Biochemist: The target is a DUF4440 domain-containing protein from Rothia: MSHVLSRRTVCLSAGLTAVATFVGCASSSLSSDEALYKNDQLLPSAPGEPYTGSDEQPIRTQERMFMAMMDADAESLRSTLTEDATLTHITGQIQTRDEWVQSVADKTMSYSNIEVISARVERSDNGAQLVARTRTTANINGSDGTWNLQLVSQIHPDGTHFTKTVASLWS

The starting design is an 83-residue minibinder: MSFEERFEEVKKEVEKEIKENGLKDLRDIVLFIIKEGFDLSDILNVFVRIFYDLQDDPYKEFNKVYDKIEELYKELKEELKKQ

This is the structural model for those sequences.
Amino acid sequence: MSHVLSRRTVCLSAGLTAVATFVGCASSSLSSDEALYKNDQLLPSAPGEPYTGSDEQPIRTQERMFMAMMDADAESLRSTLTEDATLTHITGQIQTRDEWVQSVADKTMSYSNIEVISARVERSDNGAQLVARTRTTANINGSDGTWNLQLVSQIHPDGTHFTKTVASLWS
Amino acid sequence: MSFEERFEEVKKEVEKEIKENGLKDLRDIVLFIIKEGFDLSDILNVFVRIFYDLQDDPYKEFNKVYDKIEELYKELKEELKKQ
């Protein structure tokens, strides 16, 4: 029972991050109900024009992101993400950019190795996304593990930022 | 029905079973998910999300069962091929 609202809680009235629950709050507000995208499914379109540049640019951006995660480099990680970017964990939990960056910086999520098995840019009328399959070794909240982790990241039109990343397990 | 809807339906049923009986019948749970048409990665995603709902430390609890789930999946897939 406890924490029903705290998971994605929760609009607070005011200002700050506080708006946890305008909706009292609506679940469609990107709570832990965010859909699991199976195997290279395209994420919903972002507003605006799709990225049309080379595949190498977002792949380089992802390399920077992974290096930042392994180095616990908050500024470098932040530089790969739009202000409103989110990360959906394999648990379904959604973090904002600032929450994600903070978790990496304070080593709540500590990455010792990220081996990229494959990375490819997928394109459609709905936009461009980068699908990476990794073998990732990390400590999360004090628990060590090595997982086959797939990240699907929606590519901002500038090709140097990600607007949404959804993690899942692959095999 | 979309993959997302099917995933959530299966997750809810498995979560109910785990709430009621724990992992006592893990093999039967894995078999049920296989028969719903899911592959190993789908099964692993179901469990880690259930543990997020039910456990204080879902990563720790998931890591305890990860290898067994893989082992059961391989065994059950092989058994089903023989039938």
């Amino acid at each position: 029972m406890s924490h029903v609202l705290s998971r994605r809680t929760v609009c607070l009235s005011a200002g700050l991050t506080a708006v946890a629950t305008f909706v009292g709050c609506a679940s469609s507000s990107l709570s832990s109900d965010e859909a699991l995208y199976k195997n290279d499914q395209l994420l919903p379109s972002a507003p605006g024009e799709p990225y049309t540049g080379s595949d190498e640019q977002p792949i380089r951006t992802q390399e920077r992101m992974f290096m930042a995660m392994m180095d616990a480099d908050a500024e470098s990680l932040r530089s790969t993400l739009t202000e409103d970017a989110t990360l959906t964990h394999i648990t379904g939990q959604i973090q904002t950019r600032d929450e994600w960056v903070q978790s990496v910086a304070d080593k709540t999520m500590s990455y010792s190795n990220i081996e990229v098995i494959s990375a490819r840019v997928e394109r459609s009328d709905n936009g461009a996304q980068l699908v990476a399959r990794t073998r990732t070794t990390a400590n999360i909240n004090g628990s060590d593990g090595t997982w086959n982790l797939q990240l699907v990241s929606q590519i901002h039109p500038d090709g140097t930022h990600f607007t949404k990343t959804v993690a899942s397990l692959w095999s | 029905m979309s993959f997302e809807e099917r995933f959530e339906e299966v997750k809810k049923e498995v979560e109910k079973e785990i709430k009621e009986n724990g992992l006592k019948d893990l093999r039967d749970i894995v078999l049920f998910i296989i028969k719903e048409g899911f592959d190993l990665s789908d099964i692993l995603n179901v469990f880690v999300r259930i543990f997020y709902d039910l456990q204080d430390d879902p990563y720790k609890e998931f890591n305890k069962v990860y290898d067994k789930i893989e082992e059961l999946y391989k065994e059950l897939k092989e058994e089903l091929k023989k039938q």

Where do they meet?

Structural biologist: The binder's third and fourth helices lie against target loop residues I90 and T91, strand residues I140, W147 and L169, and the terminal W170 and S171. Its first helix sits near target A35 to K38. All structures and binding changes here come from computation, with nothing measured.

Biochemist: With that as our template, what does R6Y/L44E do?

Structural biologist: Binder R6, in helix 1, has no lasting target contact, while L44, in helix 3, rests on target L169. The mutant is predicted to be advantageous and becomes the template. E44 still meets L169, and Y6 grazes target G24. The binder shifts, parting its F3 from target K38, while its Y66 settles against target W147 and hydrogen-bonds to the N148 backbone. That added grip may explain the gain, though neither mutation can be credited alone.

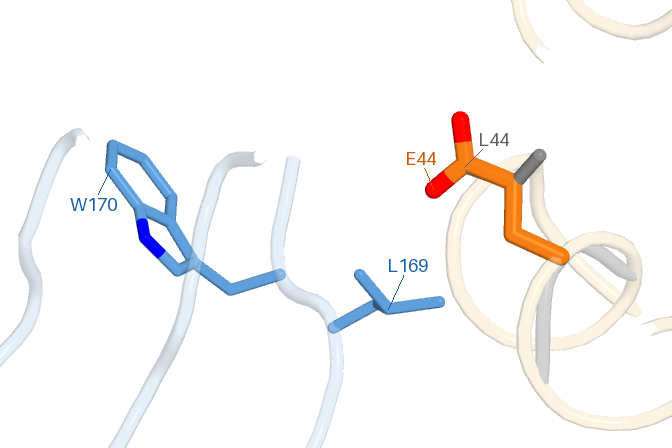
L44E beside target L169 and W170 in blue, with the old side chain gray, the new one orange, and the old binder overlaid on the new pose. Dashes in these pictures mark polar contacts in a single prediction; the text counts only contacts that most of the models share.

Biochemist: And D28K/Y52F?

Structural biologist: Binder D28, in helix 2, forms a salt bridge with target R7, and Y52, in helix 3, lies against target T91 and Q93. The pair is predicted to be tolerated, with little net change, so the template stays. K28 loses the bridge, F52 keeps both neighbours, and binder F3 regains target K38. Apparently neither the bridge nor the tyrosine hydroxyl is essential.

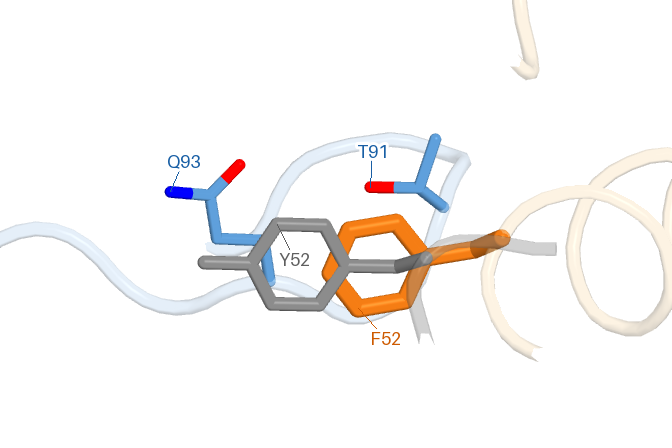
Y52F with target T91 and Q93.

Biochemist: What about E13M/D57Q?

Structural biologist: Binder E13, in helix 1, has no regular partner, while loop residue D57 hydrogen-bonds to target S143. This is predicted to be severely damaging, and no reliable binding arrangement emerges. Longer, uncharged glutamine might disrupt that bond, but the two mutations are not separated here.

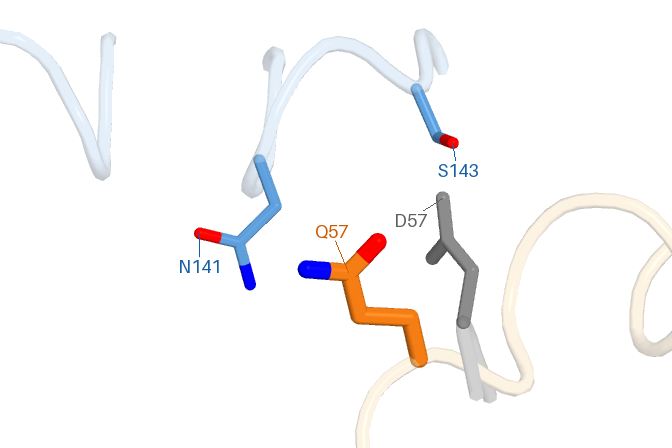
D57Q overlaid on the template's pose, near target N141 and S143.

Biochemist: How does I29Y/F62Y fare?

Structural biologist: Binder I29, in helix 2, makes no persistent contact, and F62, in helix 4, leans on target L169. The mutations are predicted to be very damaging. Y62 still reaches L169, but the binder moves, and its E44 and Y66 lose their target contacts. An added hydroxyl may suit this hydrophobic spot poorly, or the bulkier Y29 may disturb the binder's helices.

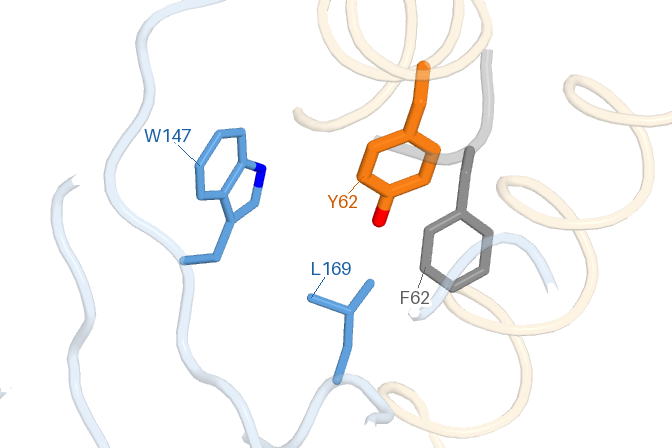
F62Y with target W147 and L169.

Biochemist: What happens with E4S/D25V?

Structural biologist: Binder E4, in helix 1, touches target E34, whereas loop residue D25 has no stable partner. Replacing both is predicted to be highly damaging, leaving the binder's placement uncertain. The contacts offer little explanation for so large an effect.

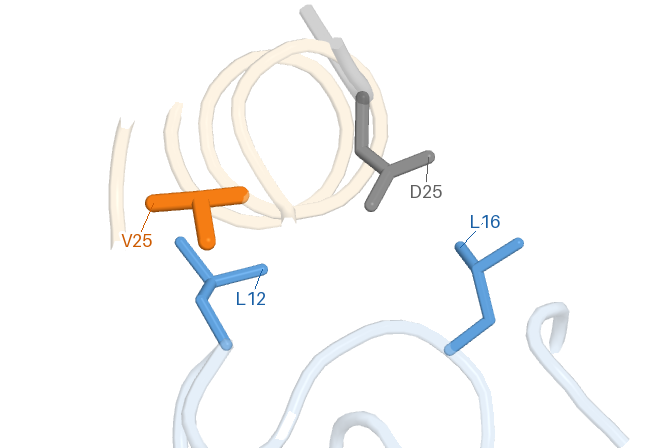
D25V overlaid on the template's pose, with target L12 and L16.

Biochemist: And E17D/S41Y?

Structural biologist: Binder E17, in helix 1, lacks a steady contact. S41, in helix 3, nestles against target W170 and makes a backbone hydrogen bond to target S171. The mutant is predicted to be strongly damaging, with no trustworthy complex. Tyrosine is plausibly too large where the chains approach so closely, although E17D could contribute.

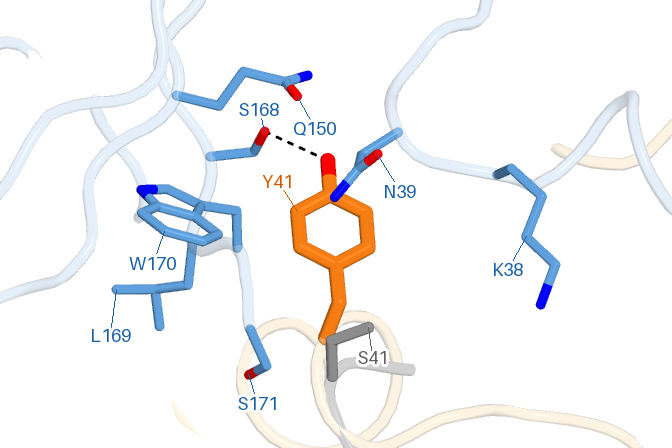
S41Y among target residues including L169, W170 and S171.

Biochemist: What does F3R/E13R do?

Structural biologist: In helix 1, binder F3 rests against target Y37, while E13 has no consistent partner. The two arginines are predicted to be damaging. The binder repositions, with R3 against target L36 and R13 unengaged. Trading a hydrophobic ring for a charged group may weaken the packing there.

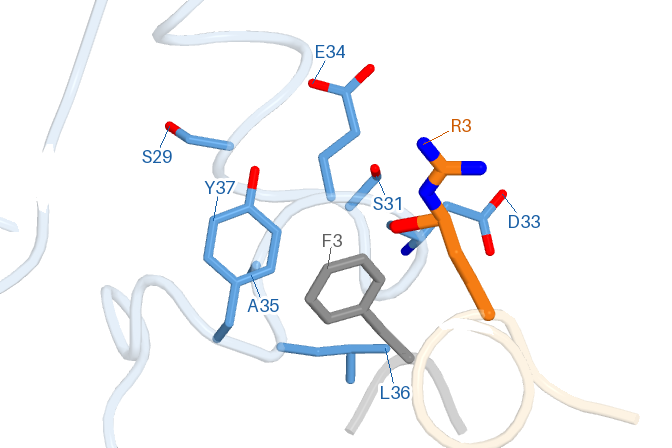
F3R beside the target stretch that includes L36 and Y37.

Biochemist: How about D57T/Y59S?

Structural biologist: Binder D57 bonds to target S143, and Y59, in helix 4, fits among target I90, T91, I140 and W147. This combination is predicted to be severely damaging, and the binder cannot be placed with confidence. Serine probably leaves that largely hydrophobic hollow unfilled, and losing the aspartate may add to the cost.

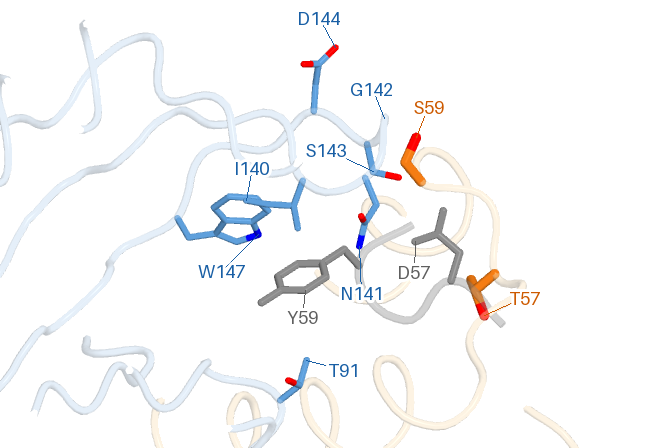
D57T/Y59S overlaid on the template's pose, near target T91, I140, S143 and W147.

Biochemist: And F38V/K60D?

Structural biologist: Binder F38, in a loop, has no enduring target contact, and K60, in helix 4, only brushes target S143. Together the mutations are predicted to be very damaging. V38 skims target G15 and L16, and D60 still brushes S143. As the binder shifts, its V48 gains target L169, but its D39 and D42 lose their salt bridges to target K38. Perhaps the phenylalanine supports the segment carrying those aspartates.

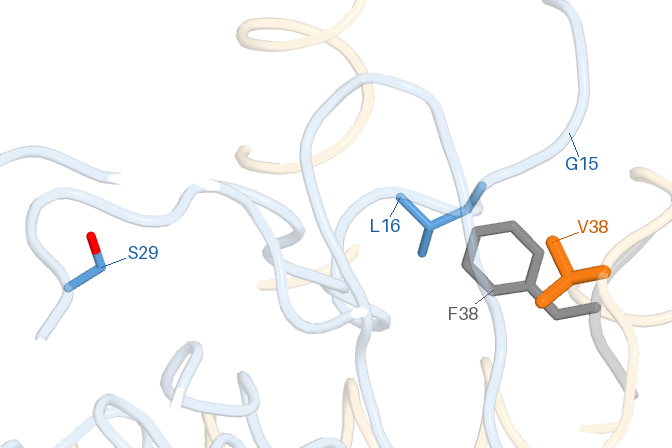
F38V with target G15, L16 and S29.

Biochemist: What comes of Y6L/N21L?

Structural biologist: Both sit in binder helix 1, where Y6 grazes target G24 and N21 has no settled contact. The mutant is predicted to be highly damaging and yields no dependable arrangement. Such sparse contacts do not explain that.

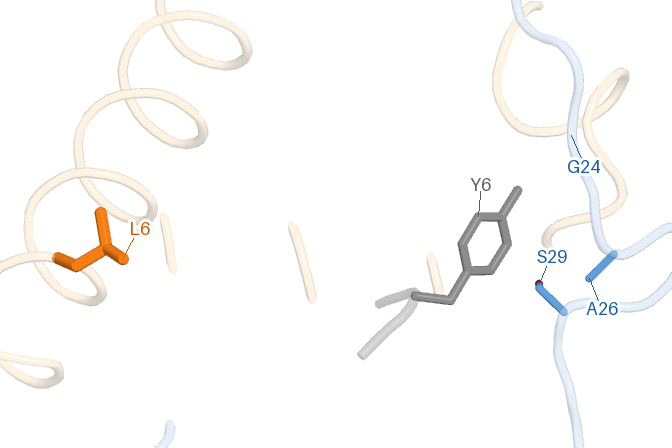
Y6L overlaid on the template's pose, near target G24, A26 and S29.

Biochemist: What about E44F/Y59E?

Structural biologist: Binder E44 lies on target L169, and Y59 occupies the hollow beside target I90 and W147. These mutations are predicted to be strongly damaging, again without a credible complex. Burying a carboxylate in place of the ring is probably costly, though E44F may share the blame.

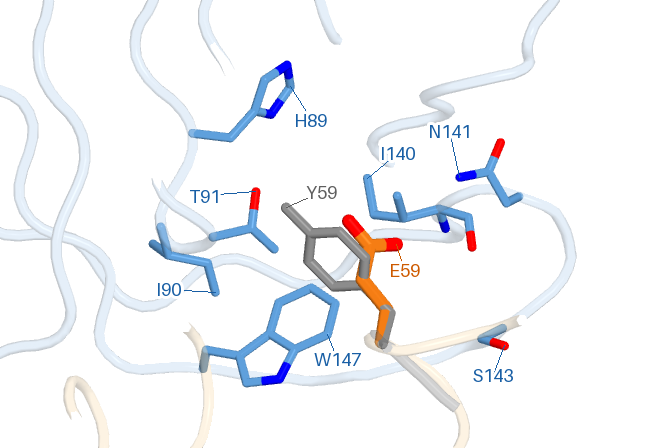
Y59E overlaid on the template's pose, near target I90, T91, I140 and W147.

Biochemist: And S2E/E13M?

Structural biologist: Binder S2, just before helix 1, lightly touches target E34, and E13 has no regular partner. The pair is predicted to be advantageous and joins the template. Neither new residue holds a target contact, and the shifted binder loses the bridge from its D39 to target K38, so the contacts leave the gain unexplained. E13M's presence here does suggest that D57Q was the problem in their earlier pairing.

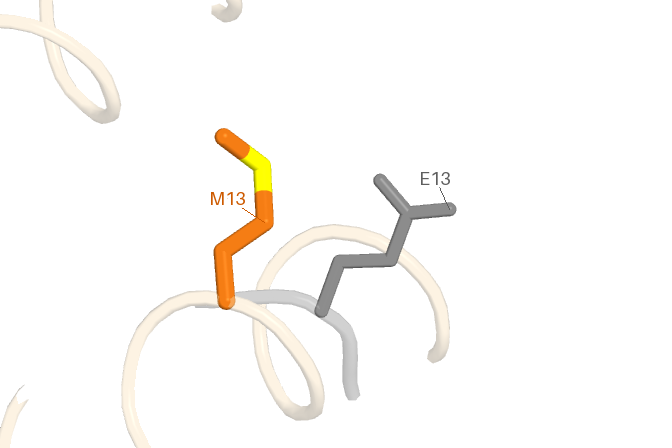
E13M, with the old binder overlaid on the new pose and no target residue near enough to draw.

Biochemist: How does F3I/Y52A fare?

Structural biologist: Binder F3 now rests on target L30, and Y52 on target T91 and Q93. Shrinking both is predicted to be advantageous, making this the template. I3 meets target L30 and S32, while A52 keeps only T91. Binder P58 also reaches T91, and binder R49 hydrogen-bonds to the target's E34 backbone. Smaller side chains may let their neighbours settle closer, but either mutation could be responsible.

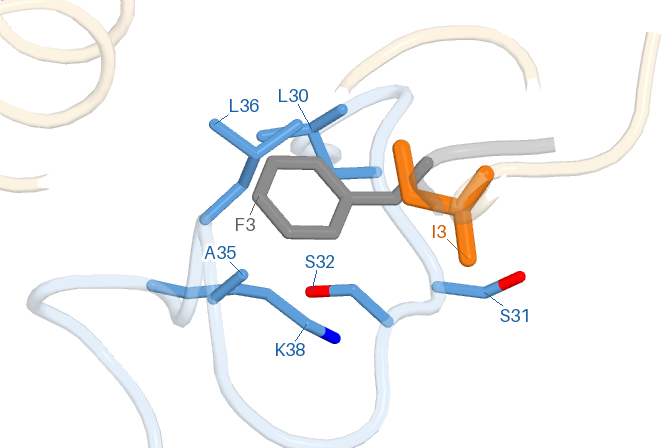
F3I near target residues including L30 and S32.

Biochemist: What does S41N/Y59W do?

Structural biologist: Binder S41 still holds target W170 and S171, and Y59 now also hydrogen-bonds to target H89. The mutant is predicted to be severely damaging. N41 touches W170 and bonds to its backbone, but loses S171. W59 keeps the hollow's contacts yet only leans on H89. The binder shifts, and its R49 releases target E34. Disturbed hydrogen bonding at both sites is a plausible cause.

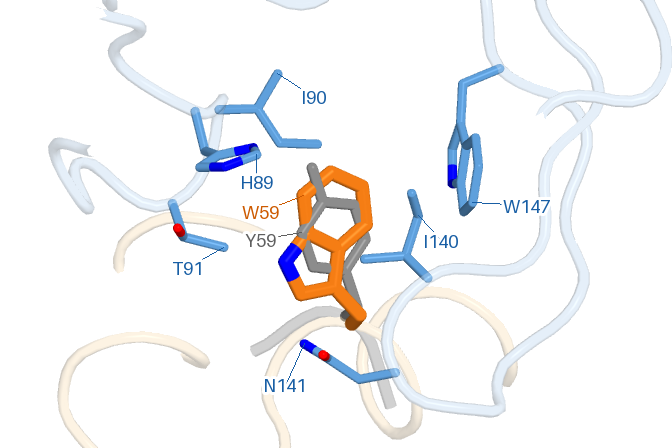
Y59W near target H89, I90 and W147, with the old binder overlaid on the new pose.

Biochemist: And M1Y/Y59W?

Structural biologist: The binder's terminal M1 has no lasting contact, and Y59 fills its hollow while bonding to target H89. This is predicted to be damaging. Y1 stays unengaged, the binder moves, and W59 again touches H89 without the bond. That points toward tryptophan as a liability, without fully isolating it.

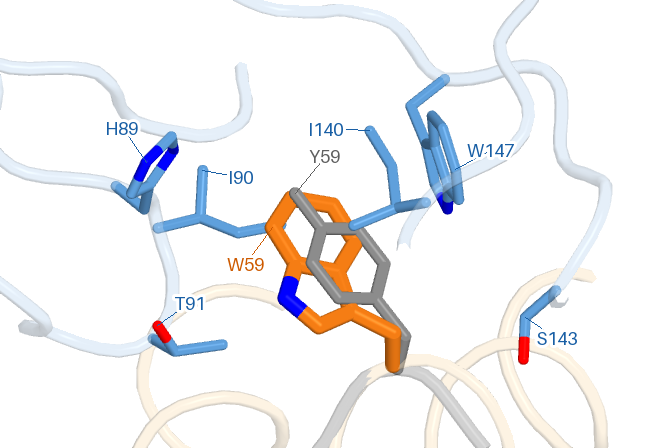
Y59W near target H89, S143 and W147, with the old binder overlaid on the new pose.

Biochemist: What about A52Y/Y59W?

Structural biologist: Binder A52 touches target T91, which also borders the hollow holding binder Y59. Enlarging both is predicted to be very damaging. Y52 regains target Q93, and W59 lacks the bond to target H89. In the shifted complex, binder R49 loses target E34 and binder P58 loses T91. Two large rings may crowd this target loop.

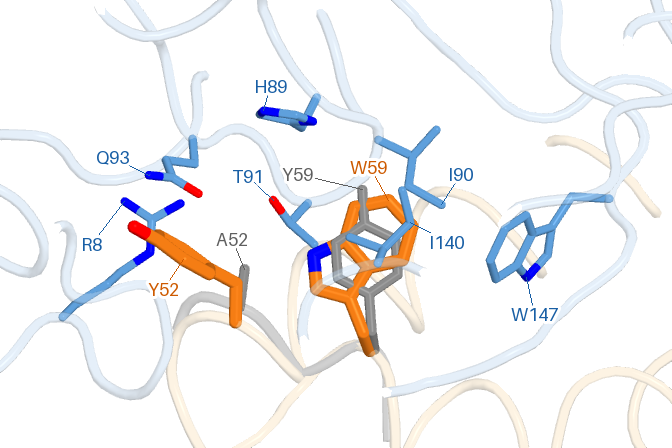
A52Y/Y59W near target H89, T91, Q93 and W147, with the old binder overlaid on the new pose.

Biochemist: Which design comes out best?

Structural biologist: The one carrying S2E/F3I/R6Y/E13M/L44E/Y52A, which has a confidently modelled interface and is predicted to be far better than the start: MEIEEYFEEVKKMVEKEIKENGLKDLRDIVLFIIKEGFDLSDIENVFVRIFADLQDDPYKEFNKVYDKIEELYKELKEELKKQ

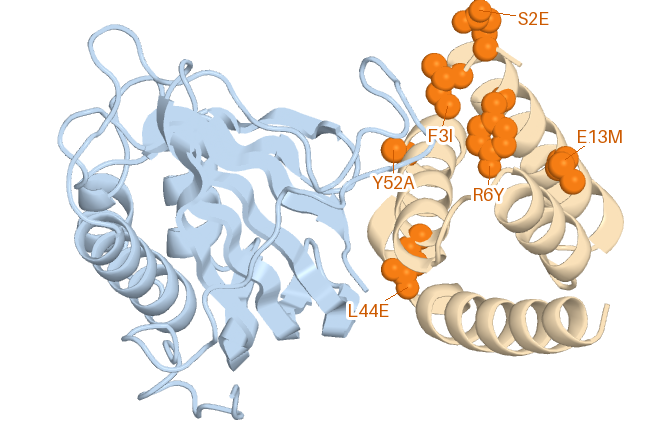
The whole final complex, with the target pale blue, the binder pale orange and the mutated side chains as orange spheres.

Biochemist: So what does this target want from a binder?

Structural biologist: The predictions favor an interface carried by helices 3 and 4. Binder position 59 prefers tyrosine, whose ring fits among target I90, T91, I140 and W147 while it bonds to H89. Binder E44, N45 and F62 cover target L169, and a small S41 meets target W170 and S171. Binder N63 and aromatic Y66 engage target W147 and the nearby backbone, while binder V48, R49 and P58 hold the target's T91 loop. Isoleucine at binder position 3 is favored together with alanine at 52.

The predictions argue against serine, glutamate or tryptophan at binder position 59, larger residues at 41, tyrosine at 62, arginine at 3, and replacing D57 or F38. Since the mutations all come in pairs, each warning is an inference, best supported at position 59.